Biochemist: The target is a PduM family microcompartment protein from Pseudomonadota.

Target sequence: MSQGRLREQWITQCVEQVLLRLQQRQQAELVLSLPQLTSGWPADAALRHARLRVTDTTSAFLRRLADGRQEDAALNAIRQAWRDGMRVRLEIDRGCFGLLPVAGLLRLPLRLCTPDNSPVHLLARAVAGYADIRPLPAGYLVVARHVLLTALARDEIAKRRLQLYRQD

Starting minibinder: DDDDDDDDDRLVPYHMRLRGKRKVAIIPADVAPVLGLLVRDVVRELADDDDDDERLASNQQIVPEAFIERADKLGKIKVIPLDDD

This is the structural model for those sequences.
Amino acid sequence: MSQGRLREQWITQCVEQVLLRLQQRQQAELVLSLPQLTSGWPADAALRHARLRVTDTTSAFLRRLADGRQEDAALNAIRQAWRDGMRVRLEIDRGCFGLLPVAGLLRLPLRLCTPDNSPVHLLARAVAGYADIRPLPAGYLVVARHVLLTALARDEIAKRRLQLYRQD
Amino acid sequence: DDDDDDDDDRLVPYHMRLRGKRKVAIIPADVAPVLGLLVRDVVRELADDDDDDERLASNQQIVPEAFIERADKLGKIKVIPLDDD
């Protein structure tokens, strides 16, 4: 058997295996509670998972994350996940909606959900119109205190079955 | 209604250097940080028991380019190969 043919077959096997692992990674979500995230970042997490879901978040943690100037093990792990190409999703209890640092979280590449996997959308614009609501899937919509919703936006919220929560 | 819609249309340059020659591919942003490590793992796992470190290092340089060409042909990733610029 020619050495050139065996090498090409071996390279093909490597390529197919890399592709398979990327496909498996794309379908995998790493689920860690906030205490687990604080205790240490798994060394191969980003290699095996395209997504990170953090459970049991707290308002204090969310404020530190949104601030952006603090460092601790959990914050550093999320930043490492971002550097490694992972998408990050945070579970938020409905009881925390009033304390969300909405403007700060909107600056971050993350998504929010409830423990039952309902999306949590945020708005902090001075005026939010139909275009801000139209792309949102069903779930919760948390708006900052002073956001003005146009009549068309309010109609679209009801039509899309978004549960509106206005912060104090 | 799953908020986990994974929109991977963001593309970034992935720079490769093979035998001193630069090549650039445009690949998904979520693949670029991990591609080299995945190739390293696969090459080591599929290596012949007799392969030495020099052979492994050479294969780790060759396999990423072969992967990018193959994945582009299969439509599995978006690749825009750039000639030697």

All structures and binding effects here are computational predictions, not experimental measurements.

True or false: D5E with D41R would boost the binder's affinity for the target.

Structural biologist: False; predicted affinity stays about level. Binder D41, in the first helix, only grazes target R21 and L47, whereas arginine pairs with target D44. Loop residue 5 loses its slight contact with target R111, and binder L46 loses its backbone hydrogen bond to target W10. The starting design remains the incumbent.

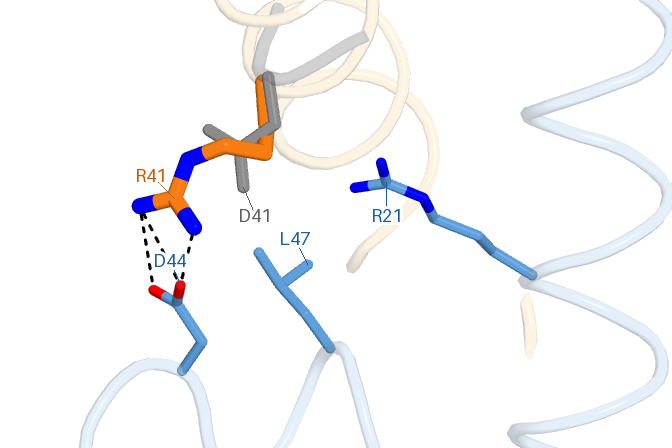
D41R near target R21, D44 and L47, with the old side chain gray, the new one orange and target residues blue. Here and below, any dashes link polar atoms that lie close in one sampled model; some don't hold up in repeat predictions, and the text doesn't count them.

Biochemist: Do D41Q, N59L and K76L make this a weaker binder?

Structural biologist: No, predicted binding is essentially unchanged. Q41 hydrogen-bonds to target R21 and D44. In the second helix, L59 still rests on target W10 but cannot make asparagine's hydrogen bond to R7, while L76 only brushes target L19. Gains and losses may cancel, and nothing is kept.

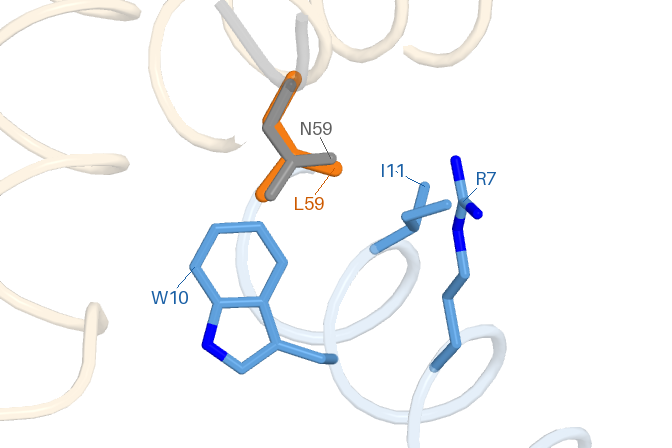
N59L beside target R7, W10 and I11.

Biochemist: Would you expect D8Q, L35R and F67L to destabilise the complex?

Structural biologist: Yes, the prediction is far worse, with no reliable binding pose. Binder F67 had covered target V15, V18, L19 and L22, a hydrophobic patch that leucine may fill less well. R35 could also bring charge near target V18 and L22, while D8 was only a marginal contact. No single substitution can be blamed, and the incumbent stays.

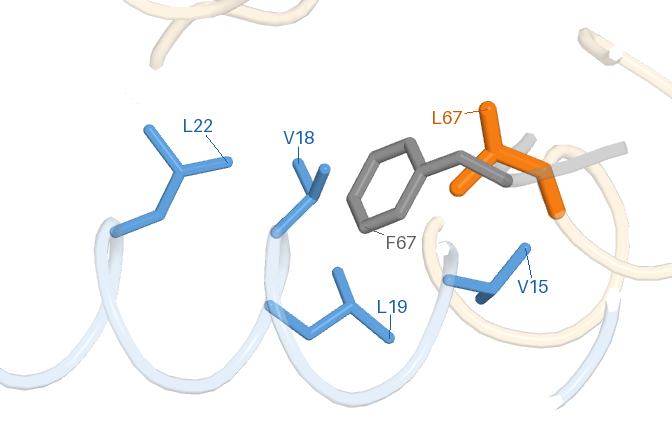
F67L with target V15, V18, L19 and L22.

Biochemist: Is binding diminished in the variant with L38V and P64A?

Structural biologist: No; predicted binding is enhanced, and this becomes the incumbent. Valine keeps leucine's contacts with target R21 and L22 but trades L47 for V18. Position 64 has no steady contact either way, yet neighbouring binder residues I62 and V63 now pack against target I11 and W10. Removing proline may relax the second helix, or the smaller residue 38 may seat better.

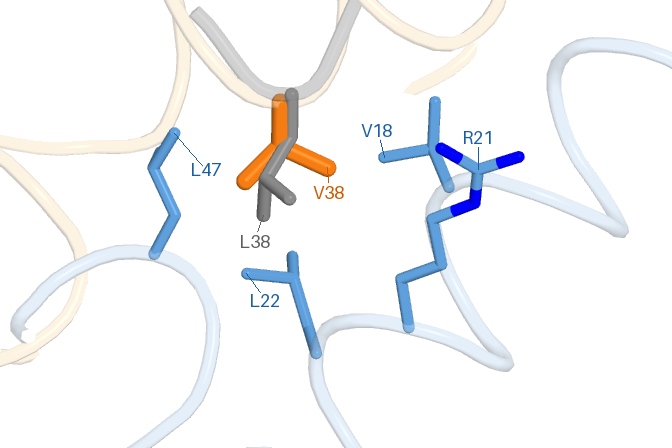
L38V among target V18, R21, L22 and L47.

Biochemist: True or false: adding D4L, L11P and L37R would boost affinity.

Structural biologist: True, predicted affinity goes up, and all three are carried forward. R37, in the first helix, still lies against target L47 and adds a salt bridge to D84. Arginine suits a site with a hydrophobic surface for its stem and an acid for its tip, so it is the plausible contributor, though not isolated. Loop residues L4 and P11 make little or no contact, while binder L74 now packs on target L19.

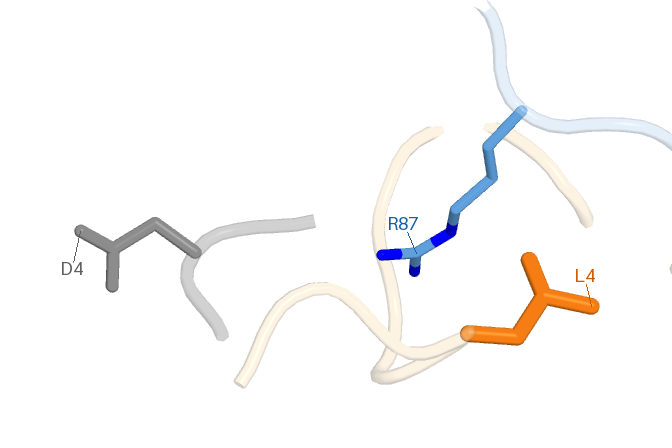
D4L near target R87, with the old binder laid onto the new pose.

Biochemist: Do D1S and K76L weaken the binder?

Structural biologist: No, modelled binding is about the same, so the incumbent stands. Residue 1 makes no steady contact, and residue 76 merely goes from skimming target Q23 to skimming L19. The incumbent's salt bridge from D5 to target R87 disappears at no evident cost.

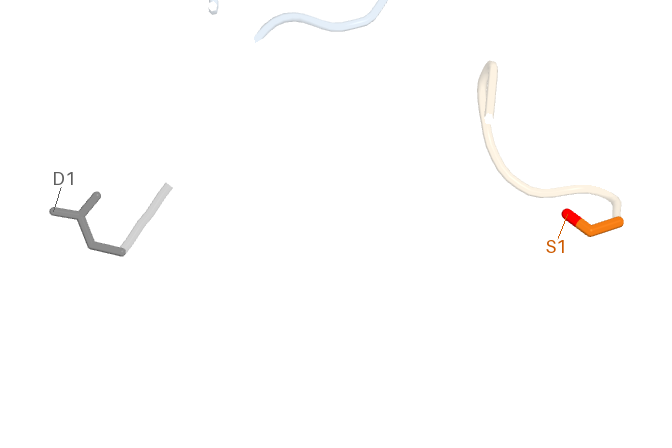
D1S, with the old binder laid onto the new pose and no target residue close enough to draw.

Biochemist: Would you expect D8A with K76L to destabilise the complex?

Structural biologist: No, its stability likely stays the same, and neither is kept. Binder D8 had no steady partner, and alanine only grazes target P109. L76 again sits at the edge of target L19, probably burying too little surface to matter.

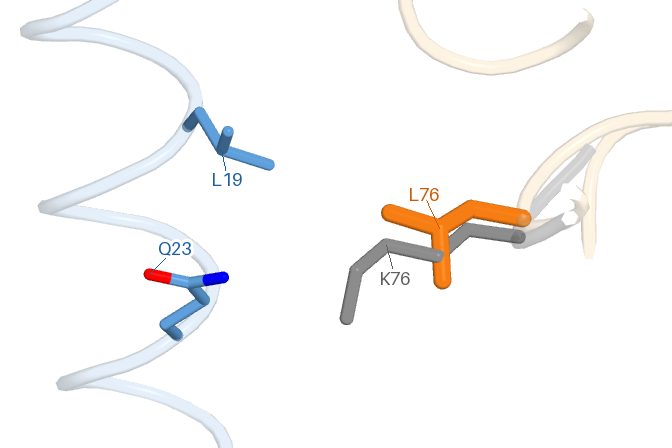
K76L near target L19 and Q23.

Biochemist: Is binding diminished with V31A, L46H and A47N?

Structural biologist: Yes, greatly diminished in the prediction, so the variant is dropped. Shortening binder V31 removes its packing on target L22. H46 keeps the backbone hydrogen bond to target W10 and contact with W10 and C14, but trades Q13 for Q17. Residue 47 only brushes W10 either way. Lost hydrophobic cover, including binder L74 on target L19, may contribute, but the contacts don't fully explain so large a fall.

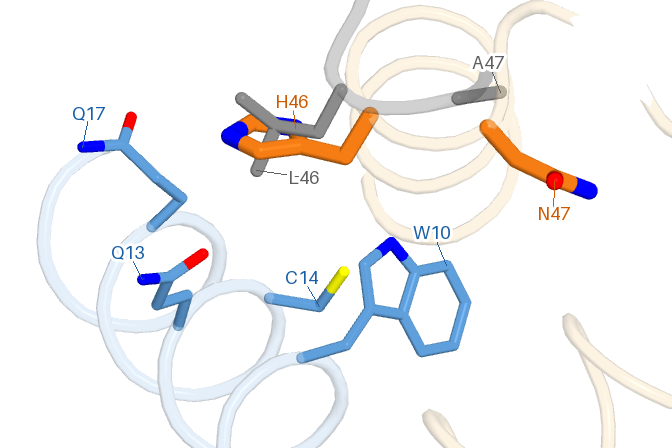
L46H and A47N beside target W10, Q13, C14 and Q17.

Biochemist: True or false: V38A with E45L would boost affinity.

Structural biologist: False; computed affinity stays level, and the incumbent holds. Alanine loses most of valine's packing on target V18, R21 and L22, and L45 cannot form glutamate's salt bridge to target R21. Apparently neither bulk at 38 nor that charge pair is essential.

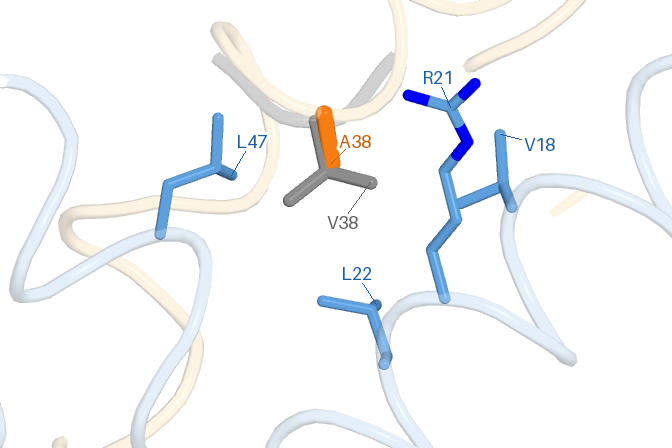
V38A among target V18, R21, L22 and L47.

Biochemist: Do D7P, D30N and L46I make it a weaker binder?

Structural biologist: Yes, it is predicted to be weaker and is set aside. P7 loses a faint contact with target R87. N30 retains the backbone hydrogen bond to target R25 and adds a hydrogen bond to Q26. I46 still packs on target W10, Q13 and C14 but loses the backbone bond to W10. Its branched side chain may sit awkwardly in the helix, although that bond also vanished harmlessly with D5E and D41R.

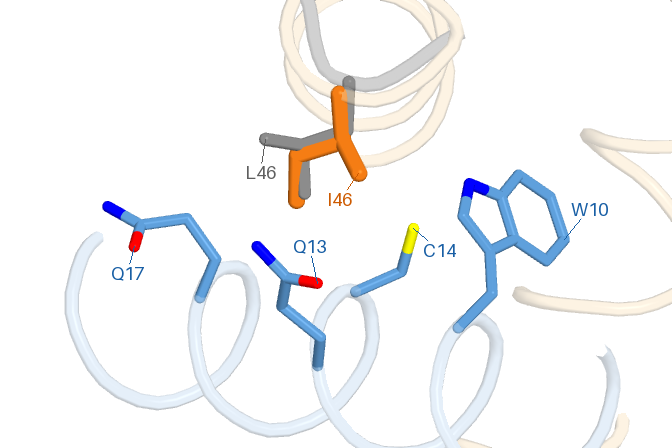
L46I beside target W10, Q13, C14 and Q17.

Biochemist: Would you expect D3E and L4I to destabilise the complex?

Structural biologist: No, stability is likely unchanged, as is the incumbent. Both are conservative changes in the binder's acidic tail. Residue 3 has no steady contact before or after, and residue 4 loses only a glancing one with target R87.

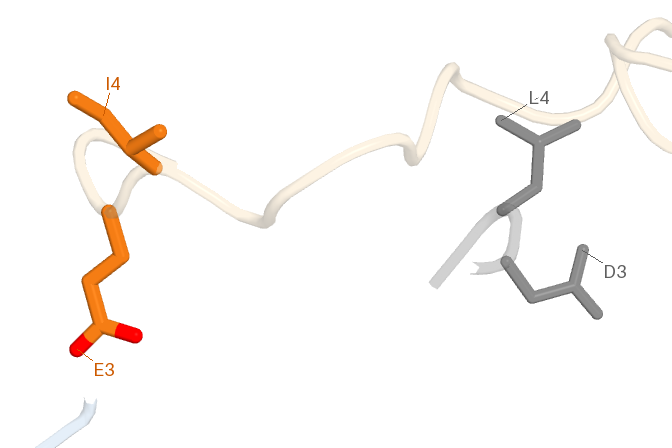
L4I and D3E, with the old binder laid onto the new pose and no target residue close enough to draw.

Biochemist: Is binding diminished in the variant with D30Y and R37Y?

Structural biologist: Yes, predicted binding is diminished, and neither is adopted. Y30 keeps the backbone bond to target R25 and rests against Q26. Y37 still covers target L47 but gives up the salt bridge to D84. That fits a useful role for arginine, although both variants that replace binder D30 fare worse, so its loss may count too.

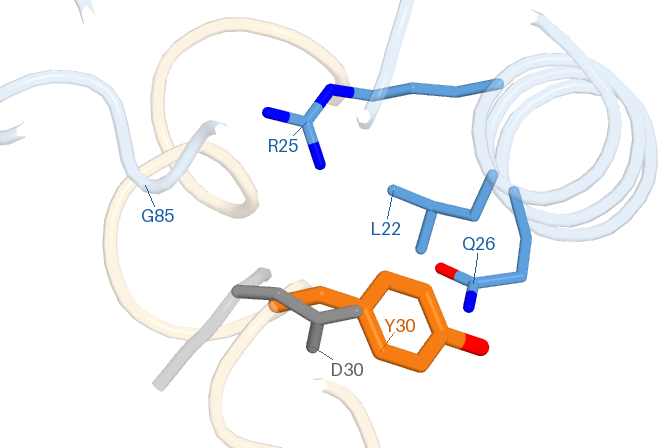
D30Y near target L22, R25, Q26 and G85.

Biochemist: True or false: L4Y, N59L and I62K would boost affinity.

Structural biologist: False; predicted affinity stays level, so the incumbent remains. Y4 goes well beyond leucine's light touch, packing on target R87, P109 and L110 and hydrogen-bonding to the V88 backbone. L59 swaps the hydrogen bond to target R7 for packing, and K62 still contacts target I11, presumably through its aliphatic stem. Extra contacts from a probably mobile tail need not pay off.

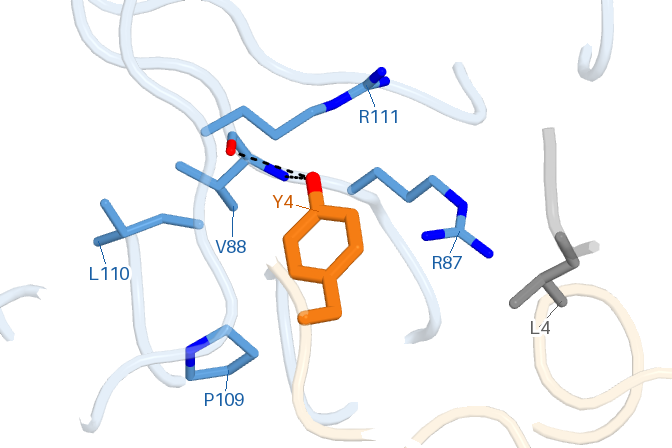
L4Y with target R87, V88, P109, L110 and R111, the old binder laid onto the new pose.

Biochemist: Do D7E and K76L make the binder weaker?

Structural biologist: No, modelled binding is unchanged, and neither is retained. Glutamate preserves the charge but loses aspartate's slight contact with target R87, while L76 once more only skims target L19.

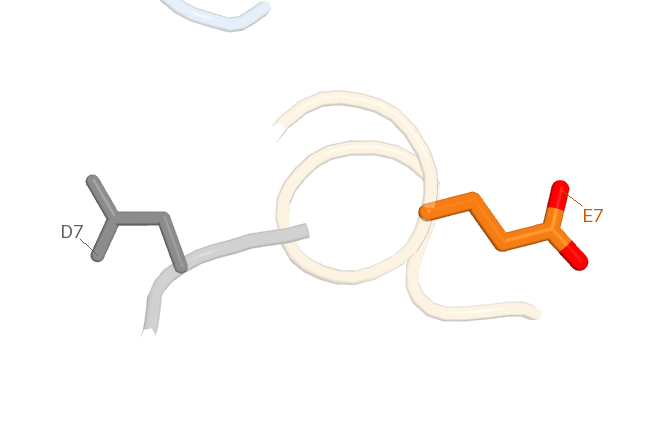
D7E, with the old binder laid onto the new pose and no target residue close enough to draw.

Biochemist: Would you expect L4D and L46Q to destabilise the complex?

Structural biologist: No, stability likely stays the same, and the incumbent stays too. D4 has no steady contact. Q46 loses target Q13 but preserves the backbone bond to W10 and packing on W10 and C14. Position 46 thus tolerates a polar residue; if histidine and isoleucine were harmful there, shape is a likelier reason than polarity.

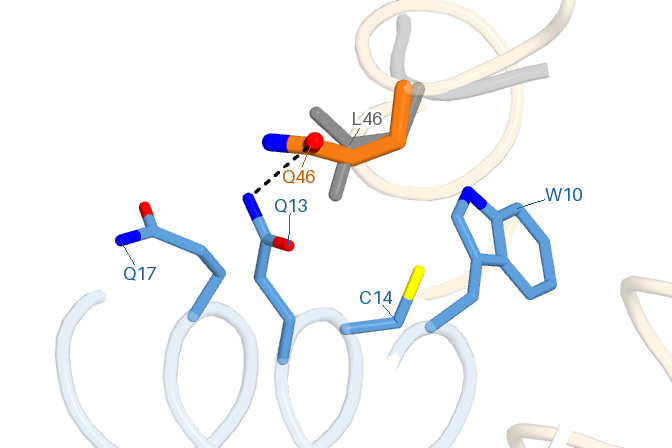
L46Q beside target W10, Q13, C14 and Q17.

Biochemist: Is binding diminished with L4E, D41I and N59H?

Structural biologist: No, it is predicted to be undiminished, but no better, so none is kept. E4 forms a salt bridge with target R111 as binder D5 loses its own with R87. I41, like aspartate, only grazes target R21 and L47. H59 stays on target W10 without asparagine's hydrogen bond to R7, which again looks dispensable.

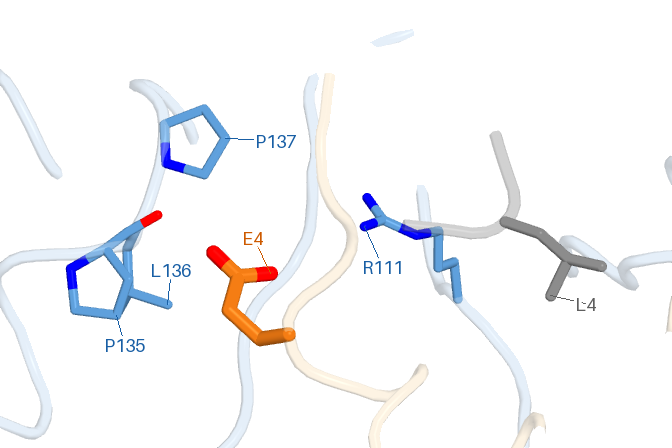
L4E near target R111, P135, L136 and P137, with the old binder laid onto the new pose.

Biochemist: Which design is best overall, and what does this target want?

Structural biologist: The best carries D4L, L11P, L37R, L38V and P64A. It is predicted to bind better than the start, with a confidently modelled interface.

Its sequence: DDDLDDDDDRPVPYHMRLRGKRKVAIIPADVAPVLGRVVRDVVRELADDDDDDERLASNQQIVAEAFIERADKLGKIKVIPLDDD

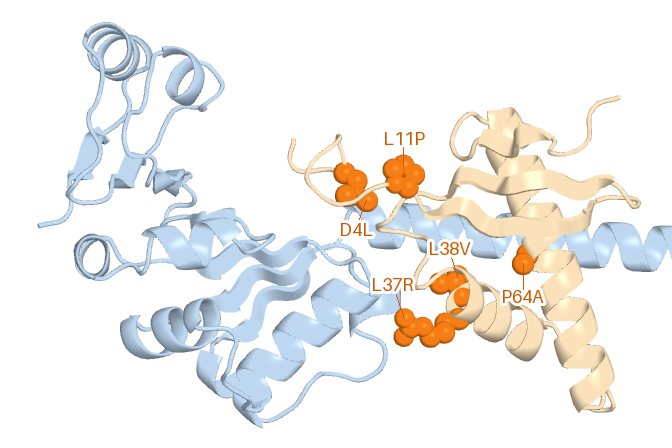
The whole final complex, with the target pale blue, the binder pale orange and side chains that differ from the start as orange spheres.

Structural biologist: The predictions favor hydrophobic cover along the target helix from W10 to L22, supplied by binder V31, V38, V39, V42, V43, L46, I62, V63, F67 and L74, with V34 on target A46 and L47. They favor a small nonpolar residue at 38, leucine or glutamine at 46, and alanine over proline at 64. At the rim, the preferred design has R37 paired with target D84, R70 with target E16, and D30 bonded through the backbone to target R25.

Shrinking binder V31 or F67, putting charge at 35, placing histidine or isoleucine at 46, and replacing D30 or R37 all look risky, though each occurs only alongside other substitutions. Changes confined to the acidic tail and positions 41, 59 and 76 bring no predicted gain, even when they add contacts.